Designing a minibinder for a Brochothrix LytTR family protein

The target is the LytTR family transcriptional regulator DNA-binding domain-containing protein from Brochothrix thermosphacta.

Target sequence: MVLTNQSQSIGYQIKDILYLTTSSGMKNTLLITTTYGEFFIDGKITQIKKKFELDGFYIGLKSYIINLSAIKSINHSIGFVYFQNDTILELNTPSARKLLNHFKNRGGV

Starting binder sequence: MIYLGKGEEERRRAYRAYLRERMRRVRRLLRRFGPRGREALEALYAAYEDLLRRARGSSEELRERIERLDRRFEEVLREIAR

A model of the two together, with the target as the first chain:
Amino acid sequence: MVLTNQSQSIGYQIKDILYLTTSSGMKNTLLITTTYGEFFIDGKITQIKKKFELDGFYIGLKSYIINLSAIKSINHSIGFVYFQNDTILELNTPSARKLLNHFKNRGGV
Amino acid sequence: MIYLGKGEEERRRAYRAYLRERMRRVRRLLRRFGPRGREALEALYAAYEDLLRRARGSSEELRERIERLDRRFEEVLREIAR
């Protein structure tokens, strides 16, 4: 399954995605975490980062693509990213700091 | 968790890979937050490991059990964050 801009074809839209990450156990497979659940798709993270960047995702981490618009808050001291639906992604502290710095700058606030 | 276009065996393989990945995440958290949250994290690791080793039944049943453990994982993360 591949995510597209075609709404309703698979019941998911790009705006419903919280983050994507690599799967260490499956070649060329990504885990997509959405407001409706988790999905596996075929793909390499390096091949899709540019497309997601155009849709407002942060692509500065090696193994994650994170929807900046879905973030509620970031506790960078412990590396936790809180999404609007209360989902938590734990990052290492350097990665959380990079994300926080970019998150602050994207809106100019 | 849905892995469309794949057979039952492929879905079960995907769920086992997911469980191993969860266990690695819990181990990383143990190294970072050992004194804080150690008992809860160890219990969570054991629960994921037990599911990985003893999972029987359909991929749908496995998915449901994974989802229950993931909810507990989020509860543990919130406890650590306090």

Every structure and binding effect described here is computed rather than measured.

What does L29→T/R32→L, in the binder's first helix, do to the interaction with the target?

Prediction: It loosens the interaction greatly. In the starting design, L29 rests against target E90, while R32 hydrogen bonds to target T93 and the backbone of I78 and L91. The mutant cannot be placed reliably on the target and is dropped. Threonine offers less nonpolar surface and a leucine side chain cannot hydrogen bond, so either replacement could be responsible.

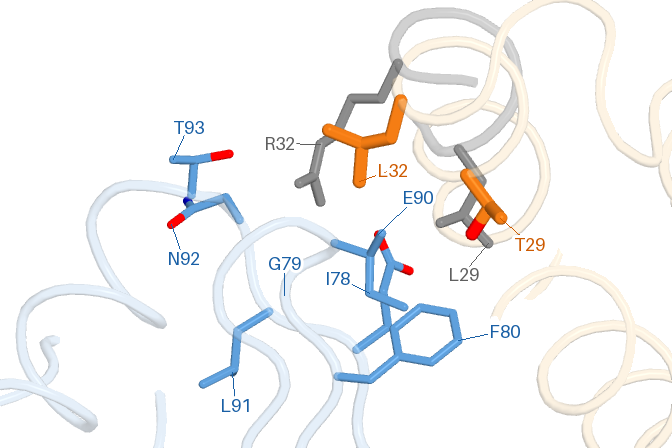
L29→T/R32→L near target I78, E90, L91 and T93, with old side chains in gray, new ones in orange and target residues in blue. Each close-up shows one of several predicted models, with close polar atoms joined by dashes; some don't hold up in repeat predictions, and the text doesn't count them.

Does M1→Y strengthen or weaken the complex?

Prediction: It does neither. At the tip of the binder's opening loop, methionine lies against target E38 and F40, whereas tyrosine meets G37. Target F40 exchanges contact with binder Y3 for I2, and binder Y18 gains a hydrogen bond to target E38. These shifts seem to balance, and M1 stays.

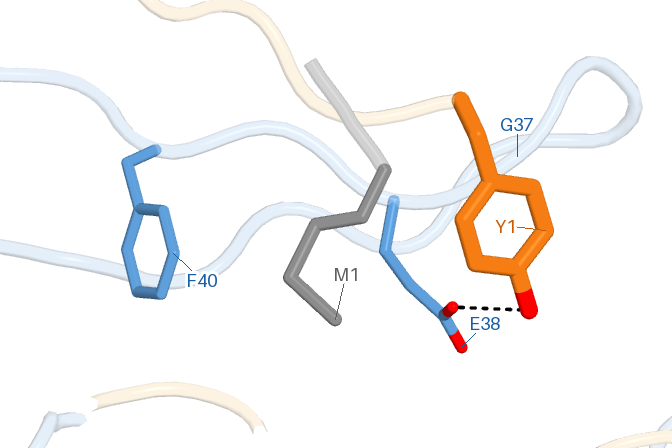
M1→Y beside target G37, E38 and F40.

What is the likely effect of Y3→M, in the same loop?

Prediction: Likely no real change in binding. Tyrosine touches target M26 and F40. Methionine keeps only F40, and binder A14 also loses touch with M26. A flexible nonpolar side chain apparently covers F40 well enough, but Y3 is retained.

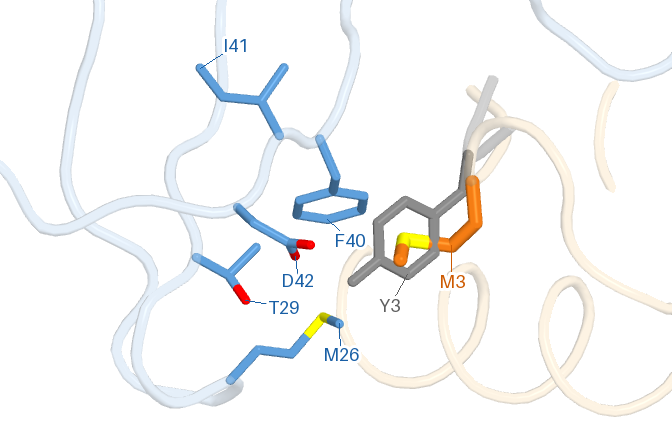
Y3→M with target M26, T29, F40 and D42.

Would R25→N, in the first helix, be a gain or a loss for binding?

Prediction: Neither one. The short, neutral asparagine gives up arginine's salt bridge to target E90. However, binder R28 takes over that partner, K6 pairs with target D42, and E21 hydrogen bonds to target S23. These contacts may compensate. The design keeps R25.

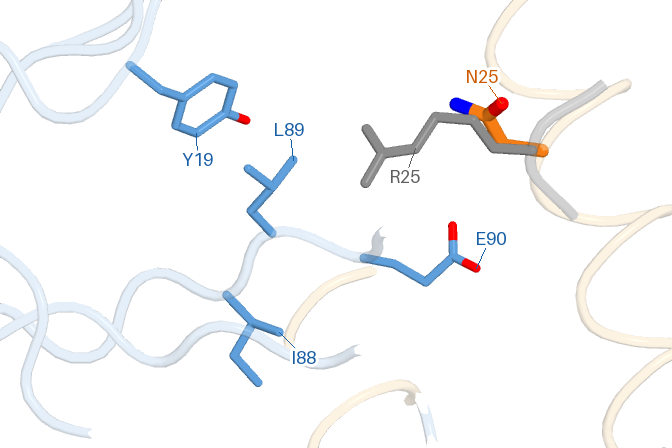
R25→N near target Y19, I88, L89 and E90.

Does L4→Y make this binder stickier to the target?

Prediction: No, about equally sticky. Leucine at this loop position has no consistent partner, while tyrosine reaches target I10 and F39. An aromatic ring suits those nonpolar neighbors, yet the added contact brings no clear benefit, and the mutant is set aside.

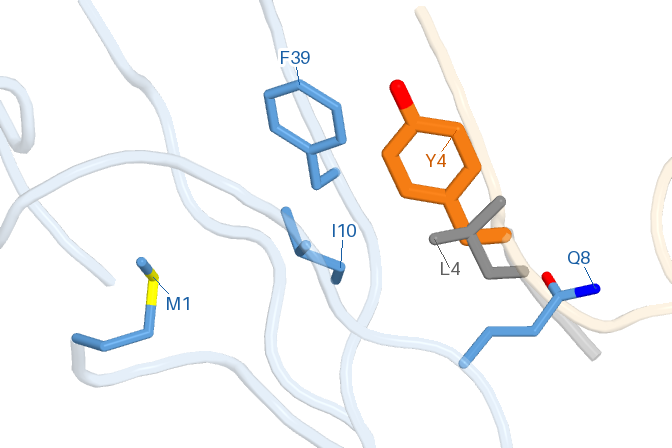
L4→Y beside target Q8, I10 and F39.

What does E21→L, in the first helix, do to the interaction?

Prediction: Nothing notable; the interaction holds. Glutamate only grazes target S24, and leucine settles against S23, a small polar residue with little surface to offer it. Binder Y18 gains contact with target E38 as A14 loses target M26. The replacement is not kept.

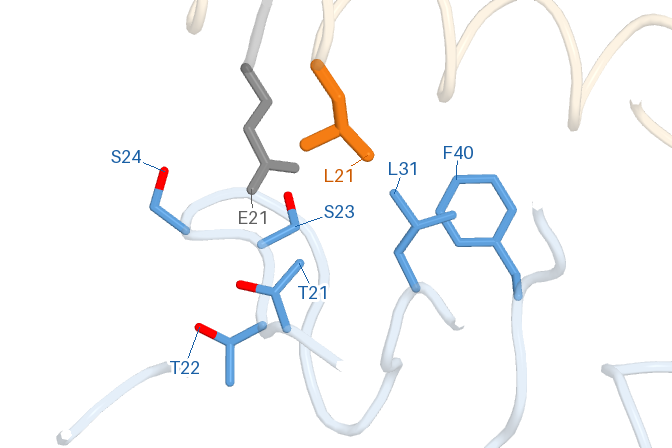
E21→L with target S23, S24, L31 and F40.

Does I2→T strengthen or weaken the complex?

Prediction: It does neither. In the opening loop, I2 forms backbone hydrogen bonds with target strand residues E38 and F40 and leans on F39. Threonine merely brushes F39, and the contacts do not explain why that loss is tolerated. The starting sequence remains the best design so far.

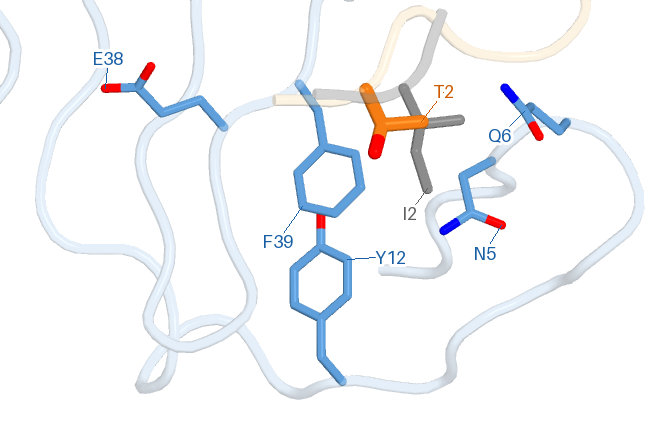
I2→T near target N5, Y12, E38 and F39.

What is the likely effect of L4→P?

Prediction: Likely a gain in binding. Where leucine has no lasting contact, proline sits against target T4 and N5. Binder Y3 and Y18 gain hydrogen bonds to target T29 and E38 respectively, and K6 forms a salt bridge with target D42, although R32 loses its bond to target L91. Since tyrosine also adds contact here without helping, proline may act by restricting the loop's backbone and positioning its neighbors. This mutant becomes the best design so far.

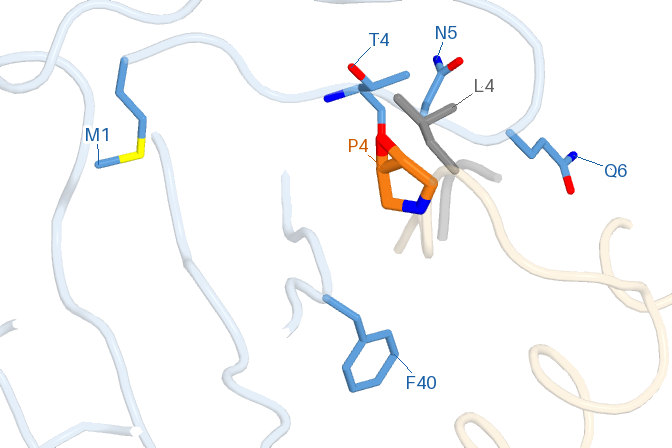
L4→P beside target T4, N5, Q6 and F40.

Would F33→E, in the first helix, be a gain or a loss?

Prediction: Neither, as binding stays about level. Phenylalanine touches the nonpolar target I78, while glutamate finds no regular partner, and binder A14 slips away from target M26. The ring's contact seems dispensable, though F33 stays.

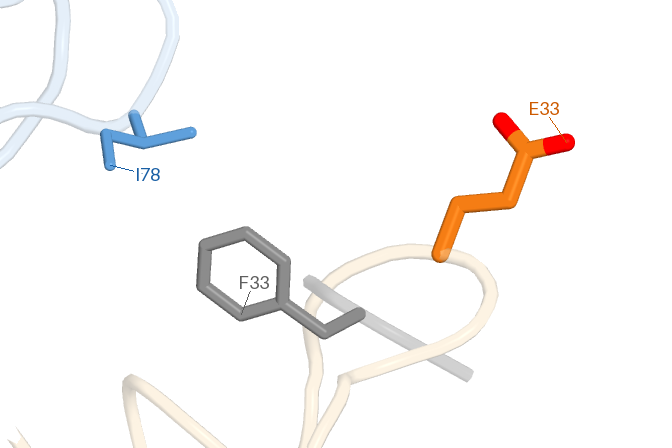
F33→E next to target I78.

Does R28→Y, in the same helix, make the binder stickier?

Prediction: No, it is about as sticky as before. Arginine has no settled contact in the best design so far, and tyrosine lies against target N92. Binder R25 gains a hydrogen bond to target Y64, but Y3, Y18 and L29 lose contacts with target T29, E38 and F80 respectively. The trade appears even, and R28 remains.

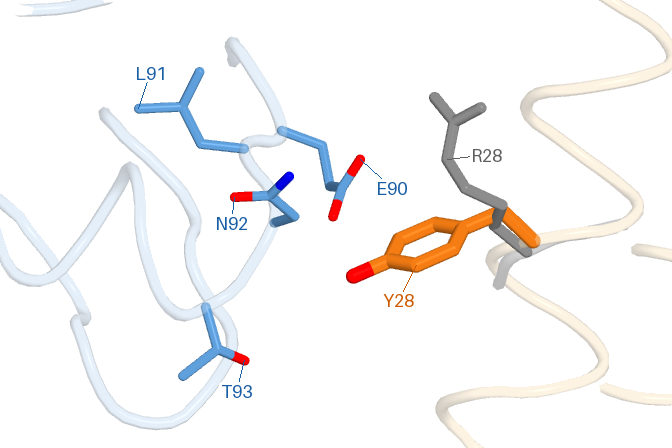
R28→Y with target E90, L91, N92 and T93.

What does E21→D/R32→Q do to the interaction?

Prediction: It tightens the interaction. Both side chains, on the first helix, become shorter but stay polar. Aspartate keeps glutamate's hydrogen bond to target S24 and also bonds to that residue's backbone. Glutamine preserves arginine's bond to the backbone of target I78. Binder L29 and F73 now press against target E90, suggesting a closer fit. Neither replacement can be credited alone, and both are carried forward with P4.

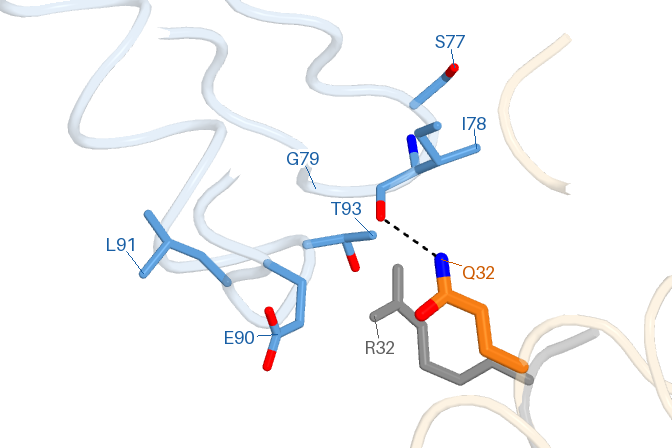
R32→Q near target I78, E90, L91 and T93.

Does E74→D, in the third helix, strengthen or weaken the complex?

Prediction: It does neither. Glutamate hydrogen bonds to the backbone of target I88, while aspartate, one carbon shorter, makes no lasting contact. That bond seems worth little when a charged group must shed water to form it. Aspartate is not adopted.

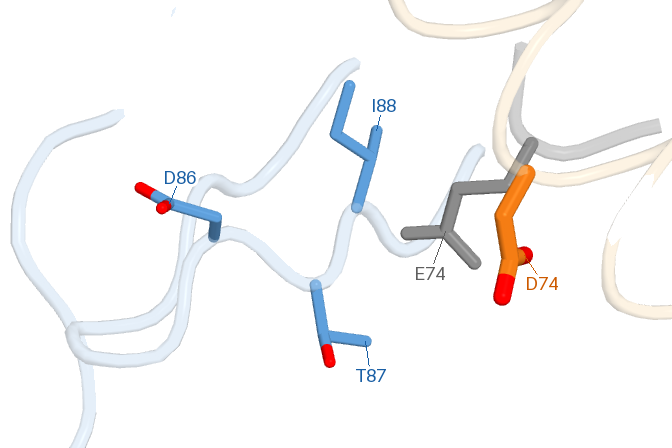
E74→D beside target D86, T87 and I88.

What is the likely effect of A17→F, in the first helix?

Prediction: Likely no real change. Alanine skims target S23 and M26. Phenylalanine lies against G25 and M26 in that target loop, but binder R13 loses its own contact with M26. The ring may simply substitute one contact for another, and A17 stays.

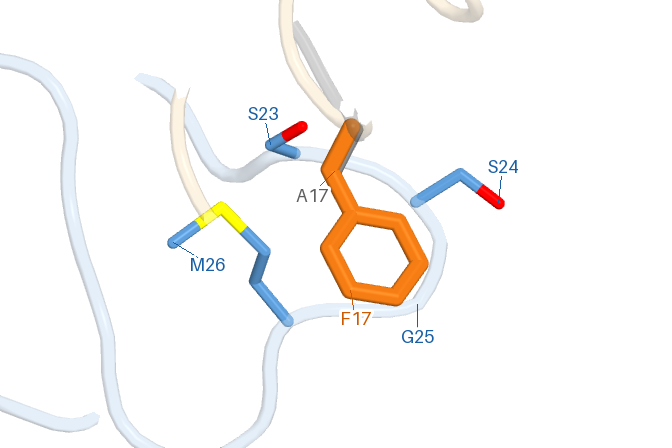
A17→F with target S23, S24, G25 and M26.

Would E74→Q be a gain or a loss for binding?

Prediction: A gain. Glutamine keeps the hydrogen bond to the backbone of target I88 and also nestles against T87 and I88. It has glutamate's reach without the charge that both glutamate and aspartate carry, which plausibly makes it easier to bury against this strand near the acidic target D86. Q74 joins the best design so far.

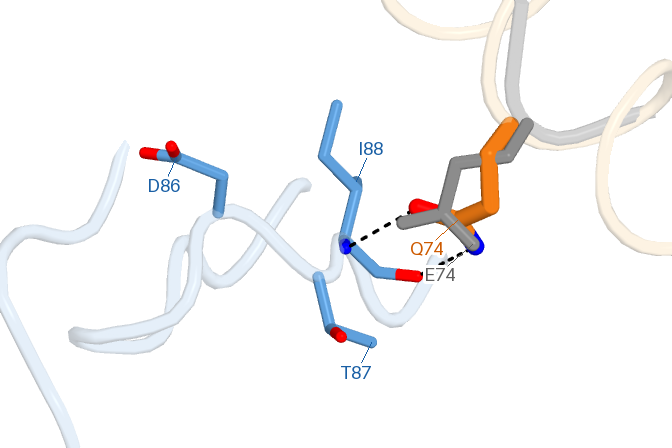
E74→Q beside target D86, T87 and I88.

Does Y3→W make the binder stickier?

Prediction: No, about equally sticky. Tyrosine now hydrogen bonds to target T29 and D42 while touching F40. Tryptophan gives up those bonds and spreads over target M26, T29 and F40. Broader packing may offset the lost polar contacts, and Y3 is kept.

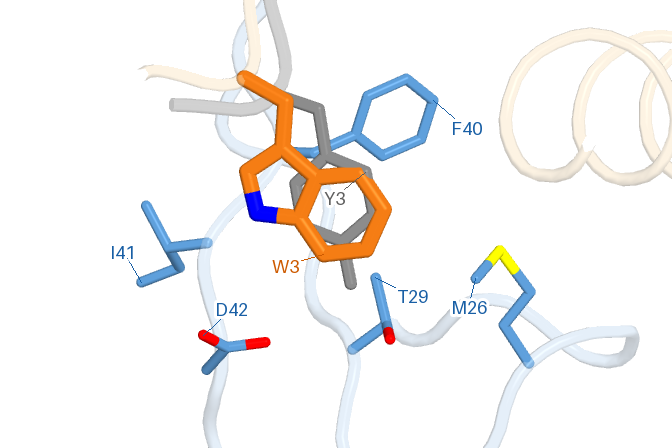
Y3→W with target M26, T29, F40 and D42.

What does I2→V/L77→E do to the interaction?

Prediction: It loosens the interaction sharply. Beforehand, I2 pairs with the target strand from E38 to F40, and L77, in the third helix, covers target F80 and I88. The mutant has no dependable bound arrangement and is discarded. Valine is a mild change at a position that tolerates threonine, so placing a charge on the nonpolar patch is the likelier cause, although L77→E is not tested alone.

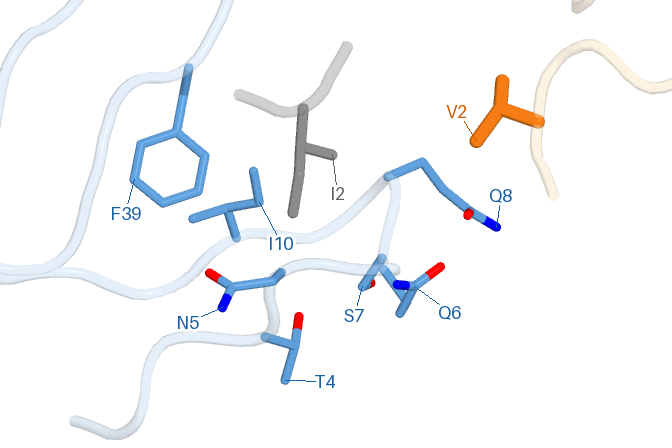
I2→V, overlaid on the earlier design's pose, near target N5, Q8, I10 and F39.

Does I2→T strengthen or weaken the complex now that the binder carries P4, D21, Q32 and Q74?

Prediction: It again does neither. This time threonine retains the backbone hydrogen bonds to target E38 and F40 and loses only the packing against F39. The isoleucine side chain appears to contribute little, but the replacement offers no advantage and I2 remains.

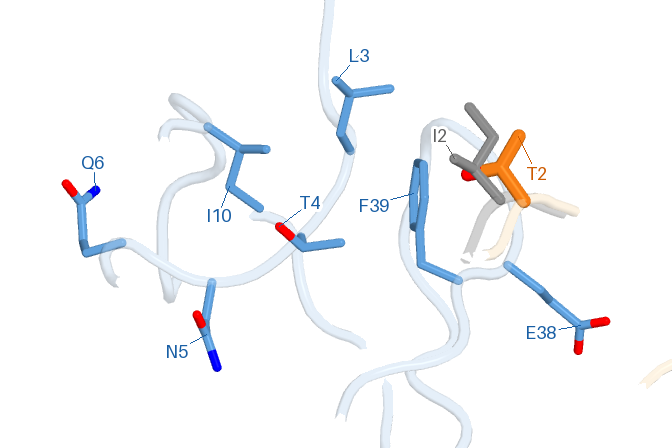
I2→T near target N5, I10, E38 and F39.

What is the likely effect of R63→Y/Q74→N, both in the third helix?

Prediction: Likely a large loss in binding. Neither residue at binder position 63 has a regular target partner. The shorter asparagine loses glutamine's hydrogen bond and packing along target T87 and I88, scarcely reaching I88. Binder R28 also loses a bond to the backbone of target E90, while Y3 gains contact with target I41. Lost reach at position 74 may contribute, but shortening glutamate to aspartate there is tolerated, so an indirect effect of Y63 cannot be excluded. Neither replacement is kept.

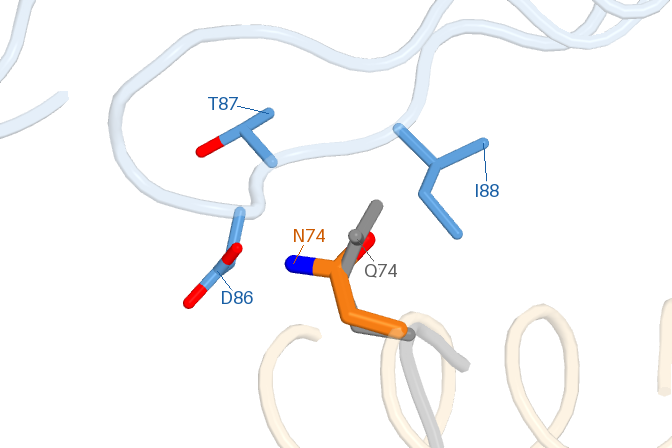
Q74→N beside target D86, T87 and I88.

The best design overall carries L4→P/E21→D/R32→Q/E74→Q. It is predicted to bind far better than the starting design, with a confidently modelled interface.

Final binder sequence: MIYPGKGEEERRRAYRAYLRDRMRRVRRLLRQFGPRGREALEALYAAYEDLLRRARGSSEELRERIERLDRRFQEVLREIAR

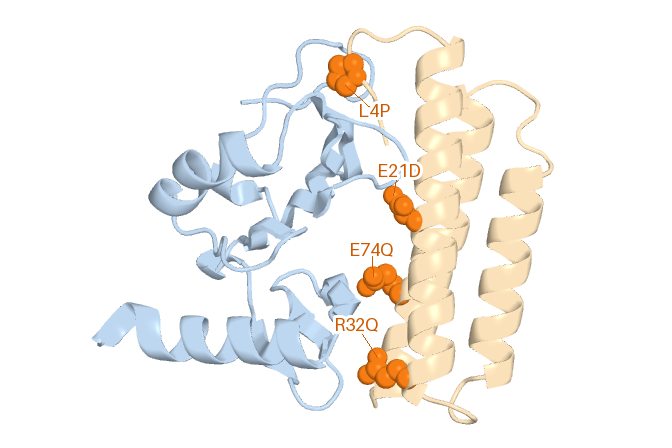
The whole final complex, with the target in pale blue, the binder in pale orange and the side chains that differ from the start as orange spheres.

So what does this target want from a binder? In the opening loop, the predictions favor a backbone at position 2 that pairs with target E38 and F40, a sizeable side chain at position 3 to cover F40, and proline at position 4. Binder A14, Y15 and Y18 also gather around target F40, while the positive K6 and R22 meet target D42 and E38.

Along the helices, the predictions favor aspartate at position 21 together with glutamine at 32, hydrogen bonding to target S24 and the backbone of I78. At position 74 they favor glutamine, which is neutral and long enough to reach target T87 and I88. Leucines at binder positions 29 and 77 cover target F80 and appear worth preserving.

The changes to avoid, each seen only within a pair of replacements, are making those leucines polar or charged, removing hydrogen bonding at position 32, and shortening Q74 alongside a tyrosine at 63. Larger aromatic rings at binder positions 1, 3, 4, 17 and 28 find new contacts but leave predicted binding about the same, so touching more of this target is not enough by itself.